Nanobody design against a phage helix-turn-helix protein

The site on this helix-turn-helix domain protein, from an unclassified Caudoviricetes virus, poses a mixed chemical problem. A binder must cover hydrophobic side chains, pair with exposed backbone and accommodate the charges around both. Every structure and outcome here is computed, and no affinity has been measured.

Target sequence: MKQMKPYGLVDRNIILNKNLSLEAKGIYGILMSLDGTDFELDEICECVSEGKEVVEKALNELVNHGFISFEK

Starting nanobody: QVQLQESGGGLVQPGGSLRLSCAASGSISSFAIVGWYRQDPGKGRELVALIIISREPEYAGSVKGRFTISRDNAKNTVYLEMSSLKPEDTAVYYCNAIRVSTTPEPPEFWGQGTQVTVSS

This is the structural model for those sequences.
């Protein structure tokens, strides 16, 4: 049986970054709240009411700033 | 655990066409990047084509205009349509997929490869 904290921890240098959109910050908060460090797009999309295209754009913002990875 | 399996390789004459397929055991739509690489004997793997979420497909210069990458999420399959094939396209072709990660090393998955041979 898994126990999960009711709270995630966020990096202030990311969440307060003036160069990130609100959508990117929201997606970052979701990633910090989900279990683990590796994510399927579908599980991220299930946490928002917006369409997949909004999620994908936010993920591209985060990778372009070096805050997450999916490029090699 | 995701598994990728390539198919569609074979022997073809110069100027010919082939369609490679990469079937995934999980959801192919769950990956941030899917793509194709190829490897000549005795050399490293080189990029052929990528689909990156929310971006236009990317191609190696040597295959632009001749190869097309596409994805069919309903069939859990990535395709590489190859036309105007040349002897230098001879290689083992590998399917590749990458997940989103909050670490510097995102999980990366490879198929076992399919041989493409272009010769007269």
């Amino acid at each position: 049986m898994k126990q999960m904290k009711p709270y995630g921890l966020v990096d202030r240098n990311i969440i307060l970054n003036k160069n990130l959109s609100l959508e990117a910050k929201g997606i970052y908060g979701i990633l910090m709240s989900l279990d683990g460090t590796d994510f399927e797009l579908d599980e991220i999309c299930e946490c928002v009411s917006e369409g997949k295209e909004v999620v994908e754009k936010a993920l591209n913002e985060l990778v372009n700033h070096g805050f997450i990875s999916f490029e090699k | 655990q995701v598994q990728l399996q390539e198919s569609g390789g074979g022997l073809v004459q110069p100027g010919g066409s082939l369609r490679l397929s990469c079937a995934a055991s999980g959801s192919i739509s769950s990956f941030a990047i899917v793509g194709w690489y190829r490897q000549d004997p005795g050399k490293g793997r080189e990029l052929v084509a990528l689909i990156i979420i929310s971006r236009e497909p990317e191609y190696a210069g040597s295959v632009k205009g001749r190869f097309t990458i596409s994805r069919d999420n309903a069939k859990n399959t990535v395709y590489l349509e190859m036309s105007s094939l040349k002897p230098e396209d001879t290689a083992v072709y590998y399917c590749n997929a990458i997940r989103v990660s909050t670490t510097p090393e995102p999980p990366e998955f490879w198929g076992q490869g399919t041989q493409v041979t272009v010769s007269s």

Numbering runs sequentially along each chain, without an antibody scheme. At the start, binder residues 100 to 103 in CDR3 form backbone hydrogen bonds with target T37, F39 and S69. CDR1 reaches target L41 and K52, while CDR2 lies against the helix carrying E56, L59 and N60. Each trial mutates the parent, meaning the best design so far, and is compared with it.

Trial 1, T102->D in CDR3, comes out far behind in the prediction. The threonine rests against target L31, M32 and F39 and hydrogen-bonds to the T37 backbone. The variant yields no reliable complex, plausibly because a carboxylate is costly to bury among nonpolar side chains.

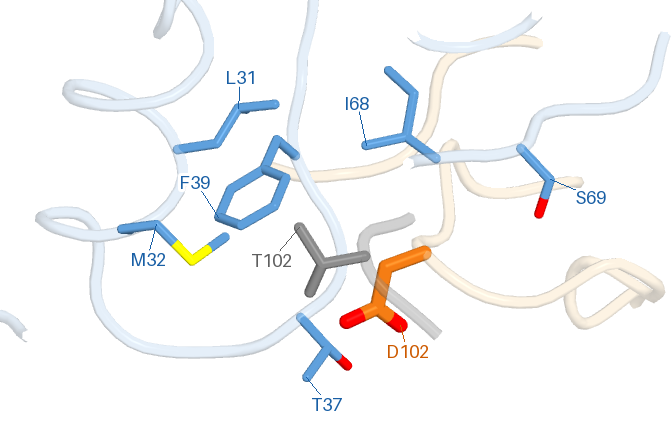
T102->D near target L31, M32, T37 and F39, with the old side chain gray, the new one orange and target residues blue. Only one of the repeated predictions is pictured each time, with dashes for its possible hydrogen bonds; some don't hold up in repeat predictions, and the text doesn't count them.

Trial 2, S30->N in CDR1, outperforms the parent in silico. The serine touches target E40 and pairs backbone to backbone with L41. Asparagine keeps both interactions and adds hydrogen bonds to the L41 and D42 backbone and the D42 side chain. These probably outweigh binder I53 losing contact with target L41, and the variant becomes the parent.

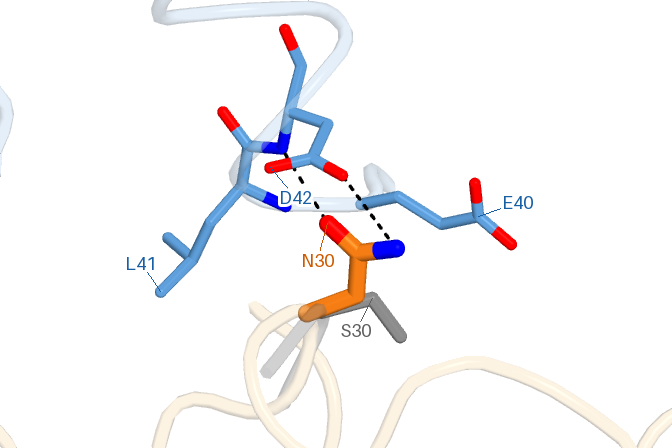
S30->N beside target E40, L41 and D42.

Trial 3 combines N30->S with I53->P in CDR2, and the predicted effect is strongly negative, with no dependable binding mode. The reversion removes the amide that reaches target D42. Proline replaces a side chain lying against target E56, L59 and F70 and constrains a backbone that bonds to N60. Since serine is compatible with the starting complex, proline is the likelier source of the disruption.

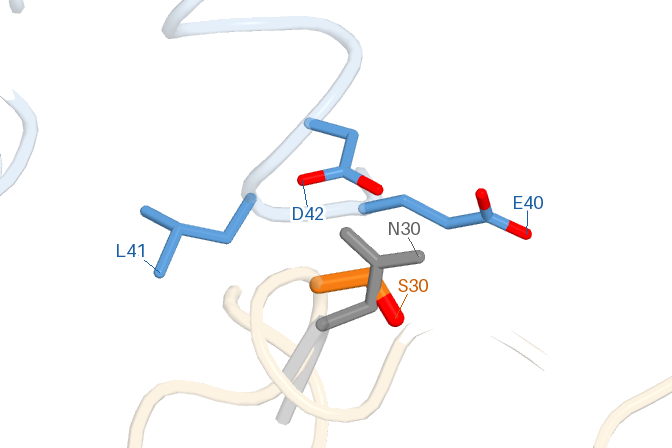
N30->S beside target E40, L41 and D42.

Trial 4, R99->V with T102->V in CDR3, underperforms in silico. The parent's R99 forms salt bridges with target D38 and E40, whereas valine only grazes that area. V102 keeps the backbone pairing with target T37 but loses the hydroxyl's hydrogen bond and the contacts with M32 and F39. Either loss could be responsible, and small gains elsewhere do not compensate.

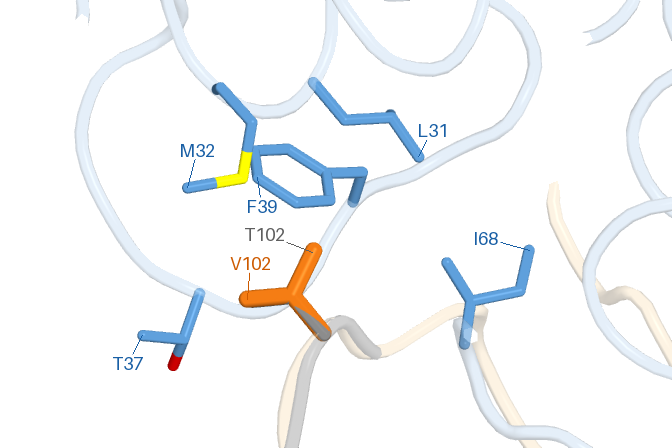
T102->V among target L31, M32, T37 and F39.

Trial 5 pairs F31->Y in CDR1 with R99->Y and is expected to reduce affinity sharply. No convincing complex emerges. Binder F31 only brushes target L41, so the lost salt bridges from R99 to target D38 and E40 offer the more obvious explanation, though the mutations are not separated.

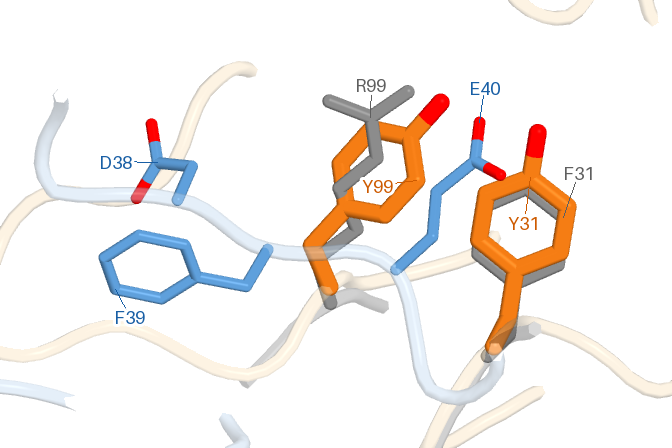
R99->Y and F31->Y, shown with target D38, F39 and E40.

Trial 6, R55->E in CDR2, falls far behind in the prediction. The arginine hydrogen-bonds to target N60 and forms a salt bridge with E71. Reversing its charge leaves no trustworthy binding mode, consistent with repulsion replacing attraction.

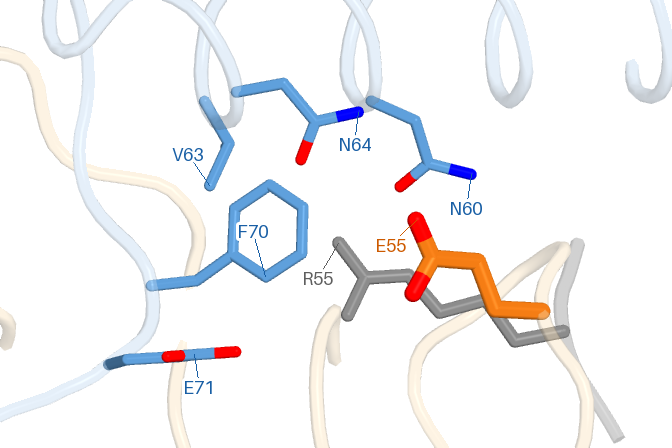
R55->E near target N60, N64 and E71.

In trial 7, N30->R has a large negative predicted effect, and the complex cannot be modelled with confidence. Although target E40 and D42 are acidic, a long cation probably cannot reproduce the short hydrogen bonds that asparagine makes to L41 and D42. Fit seems to matter more here than opposite charge.

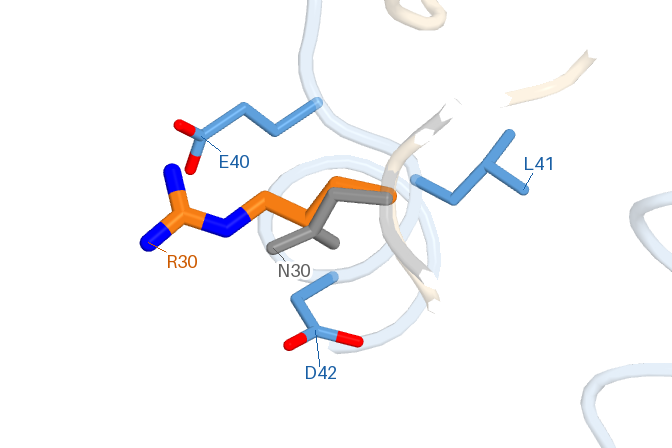
N30->R laid onto the earlier design's pose, beside target E40, L41 and D42.

Trial 8, F31->G with P106->E in CDR3, underperforms badly in silico and gives no reliable pose. Binder P106 sits against target S69 and F70, while F31 has little target contact. Glutamate replaces a rigid nonpolar ring with a charge, and glycine may loosen CDR1. Their separate costs are unknown.

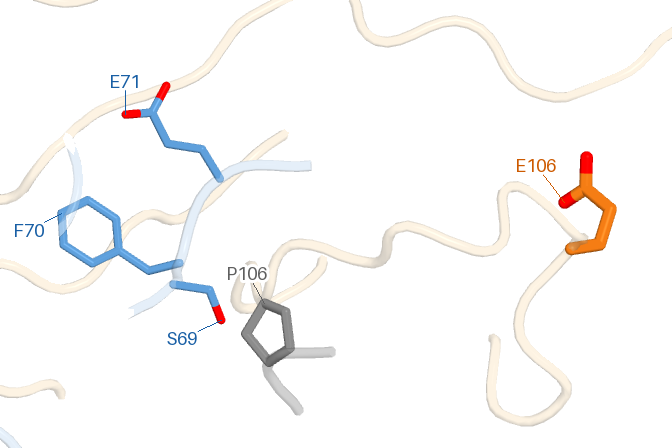
P106->E laid onto the earlier design's pose, near target S69, F70 and E71.

Trial 9, R99->T with S101->G in CDR3, is expected to reduce affinity greatly. Threonine cannot replace the salt bridges to target D38 and E40. Glycine removes a hydroxyl bonded to the target T37 backbone and may loosen the backbone pairing with S69. The variant has no credible pose to help apportion the loss.

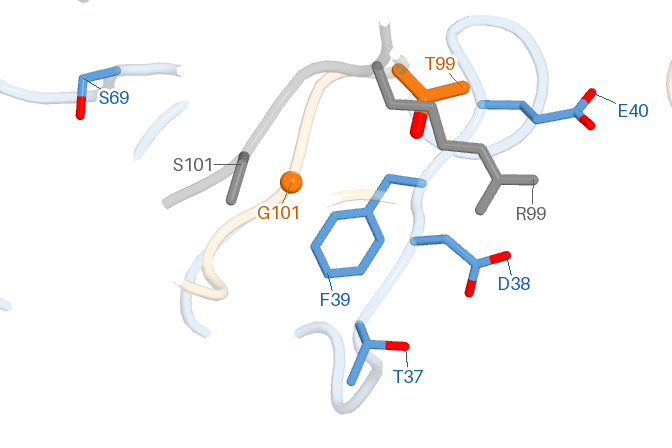
R99->T and S101->G, shown with target T37, D38, E40 and S69.

Trial 10, S54->G in CDR2 with T102->I, comes out ahead in the prediction. Isoleucine gives up the hydroxyl's hydrogen bond but retains the backbone pairing with target T37 and packs against L31, M32, T37 and F39. Position 54 largely withdraws from target E56, and binder I53 regains target L41. Fuller hydrophobic packing is a reasonable explanation, but glycine may contribute too. Both mutations are carried forward.

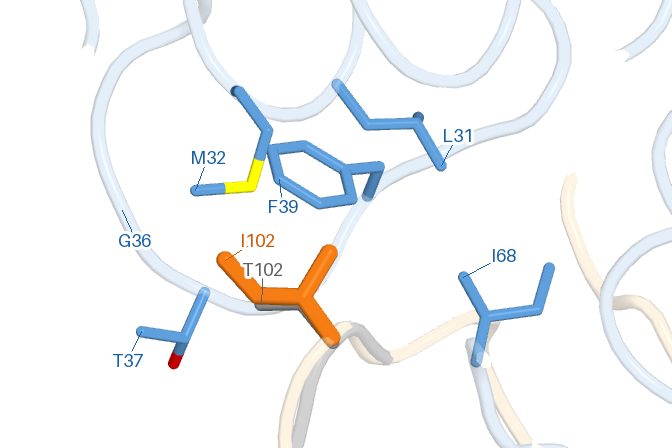
T102->I among target L31, M32, T37 and F39.

Trial 11, I33->S in CDR1 with E58->K in CDR2, is expected to enhance affinity. The isoleucine lies against target F70 and E71, whereas serine scarcely reaches F70. Binder I52 now contacts both, and I98 gains E71, suggesting that a smaller residue lets its neighbors close in. Position 58 makes no stable target contact before or after, although its charge could act at a distance. Both mutations enter the parent.

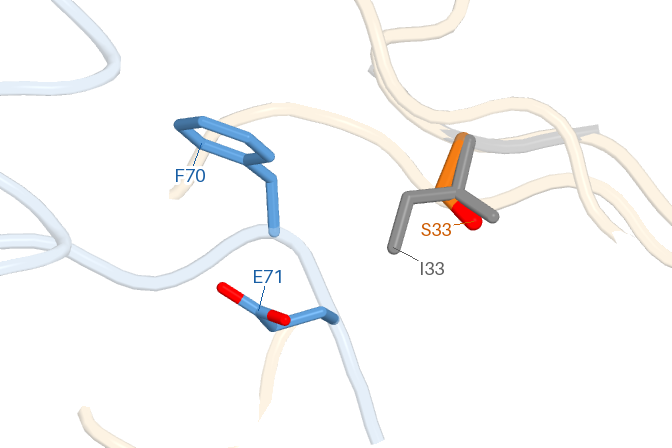
I33->S near target F70 and E71.

For trial 12, S29->I with F31->Y in CDR1, the predicted effect is negative. Position 29 loses its backbone hydrogen bond to target K52, and tyrosine merely brushes E40. Binder N30 also loses a bond to the target L41 backbone, and I102 loses target F39. The added bulk may shift the loop without supplying useful contacts.

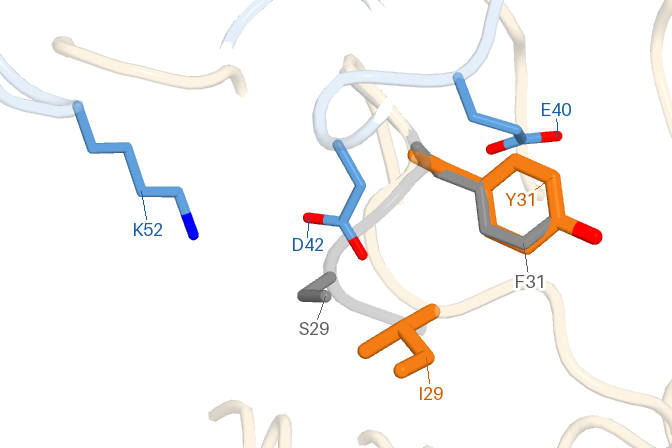
S29->I and F31->Y, shown with target E40, D42 and K52.

Trial 13, S33->R with I98->Q in CDR3, comes out far behind in the prediction. Binder I98 packs against target F70, E71 and K72, but glutamine and the new arginine both make only glancing contact there. Two long polar side chains seem a poor substitute for compact packing around the aromatic ring.

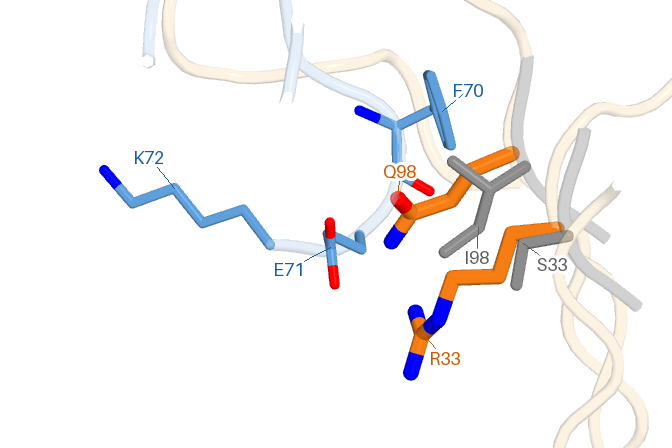
I98->Q and S33->R near target F70, E71 and K72.

Trial 14, E105->D in CDR3, comes out about level in the prediction. The glutamate hardly contacts target S69, while aspartate forms a salt bridge with K72. Binder E108 already pairs with that lysine, which may explain why a second partner adds little. The parent is unchanged.

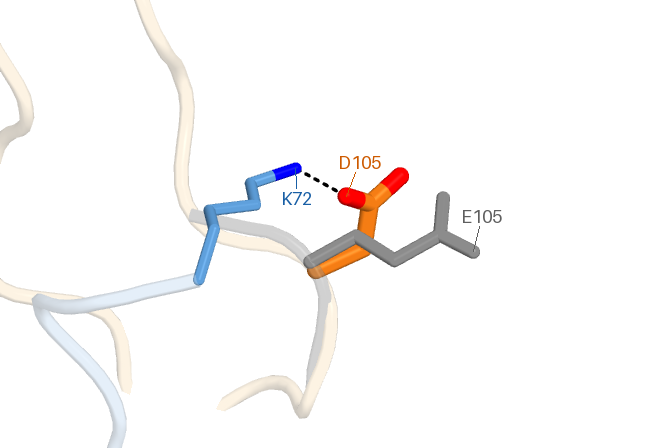
E105->D beside target K72.

Trial 15, S33->A with I52->L in CDR2, underperforms in silico. Alanine remains marginal to target F70, and leucine keeps isoleucine's contacts with F70 and E71. Elsewhere, binder I98 loses target E71, R99 trades target E40 for E43, and R55 gains a hydrogen bond to target N64. These mixed changes do not clearly explain the result.

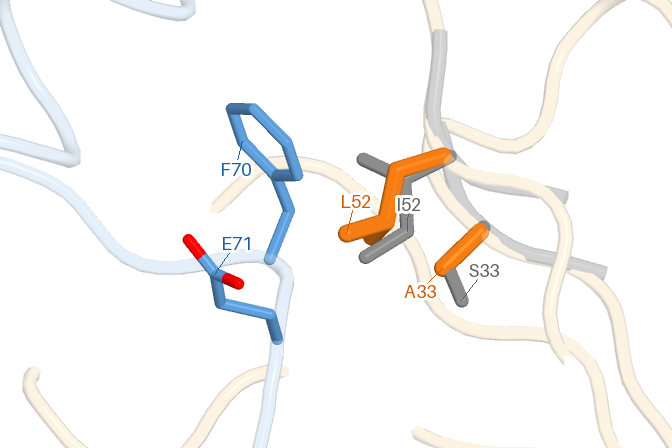
I52->L and S33->A near target F70 and E71.

Trial 16, N30->A with R55->E, has a strongly negative predicted effect. Alanine retains the backbone pairing with target L41 but loses the amide's hydrogen bonds and the contact with D42. E55 sits close to target E71, supporting the repulsion inferred in trial 6. That mutation is very costly alone, so alanine's share is uncertain.

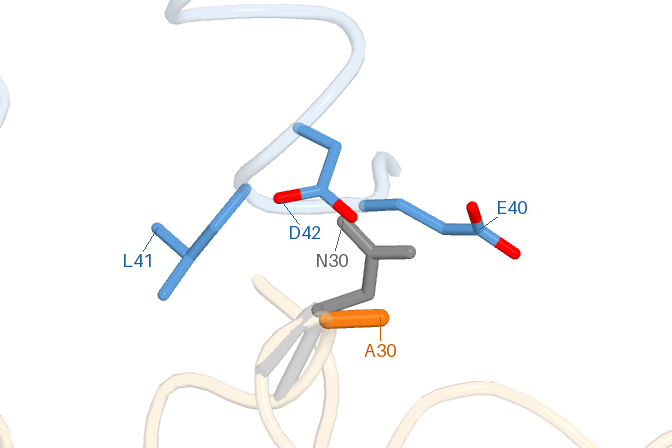
N30->A beside target E40, L41 and D42.

Trial 17, R55->N with E108->N in CDR3, is expected to reduce affinity. N55 preserves the hydrogen bond to target N60 but loses the salt bridge to E71, and N108 loses the one to target K72. Neutral amides appear unable to replace this pair of charges.

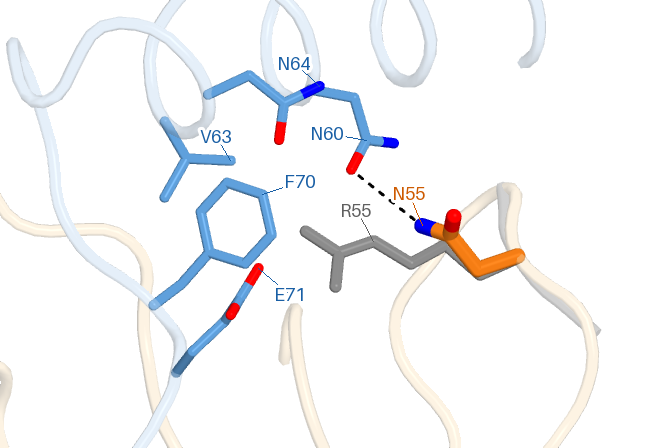
R55->N near target N60, N64 and E71.

The best design comes from trial 11 and carries S30->N, I33->S, S54->G, E58->K and T102->I. Its interface is modelled with confidence, and it comes out far ahead of the starting nanobody in the prediction.

Final nanobody: QVQLQESGGGLVQPGGSLRLSCAASGSISNFASVGWYRQDPGKGRELVALIIIGREPKYAGSVKGRFTISRDNAKNTVYLEMSSLKPEDTAVYYCNAIRVSITPEPPEFWGQGTQVTVSS

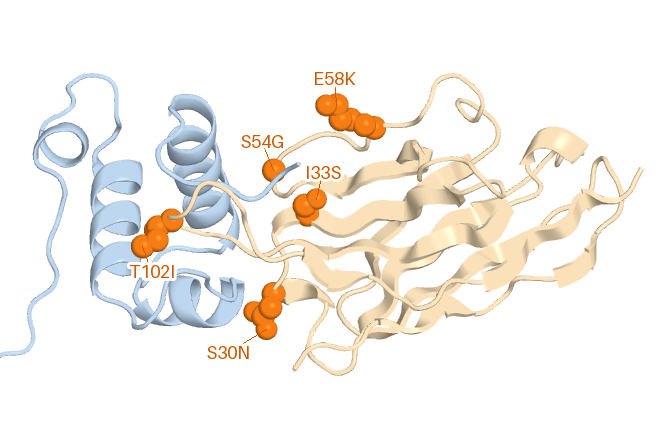
The final complex, with the target pale blue, the binder pale orange and side chains that differ from the start as orange spheres.

The predictions favor a binder that pairs CDR3 residues 100 to 103 with the target's exposed backbone and supplies nonpolar side chains around them. Isoleucine at binder position 102 suits the target's L31, M32 and F39 patch, where aspartate should be avoided. Binder I52, I53, I98, V100 and P106 cover target F70, and a small residue at 33 appears to leave room for that packing. Proline at 53 and polar replacements at 98 or 106 are disfavored, though each is tested only in combination.

Around this core, the predictions favor closely matched polar groups. Asparagine at binder position 30, the only gain isolated by a single mutation, bonds to target L41 and D42, where arginine fares poorly. Binder S29 and S101 are worth keeping for their hydrogen bonds, as are R99 facing target D38 and E40, R55 facing E71, and E108 facing K72. An acidic residue at binder position 55 is especially unfavorable, and a second acid aimed at target K72 brings no clear predicted benefit.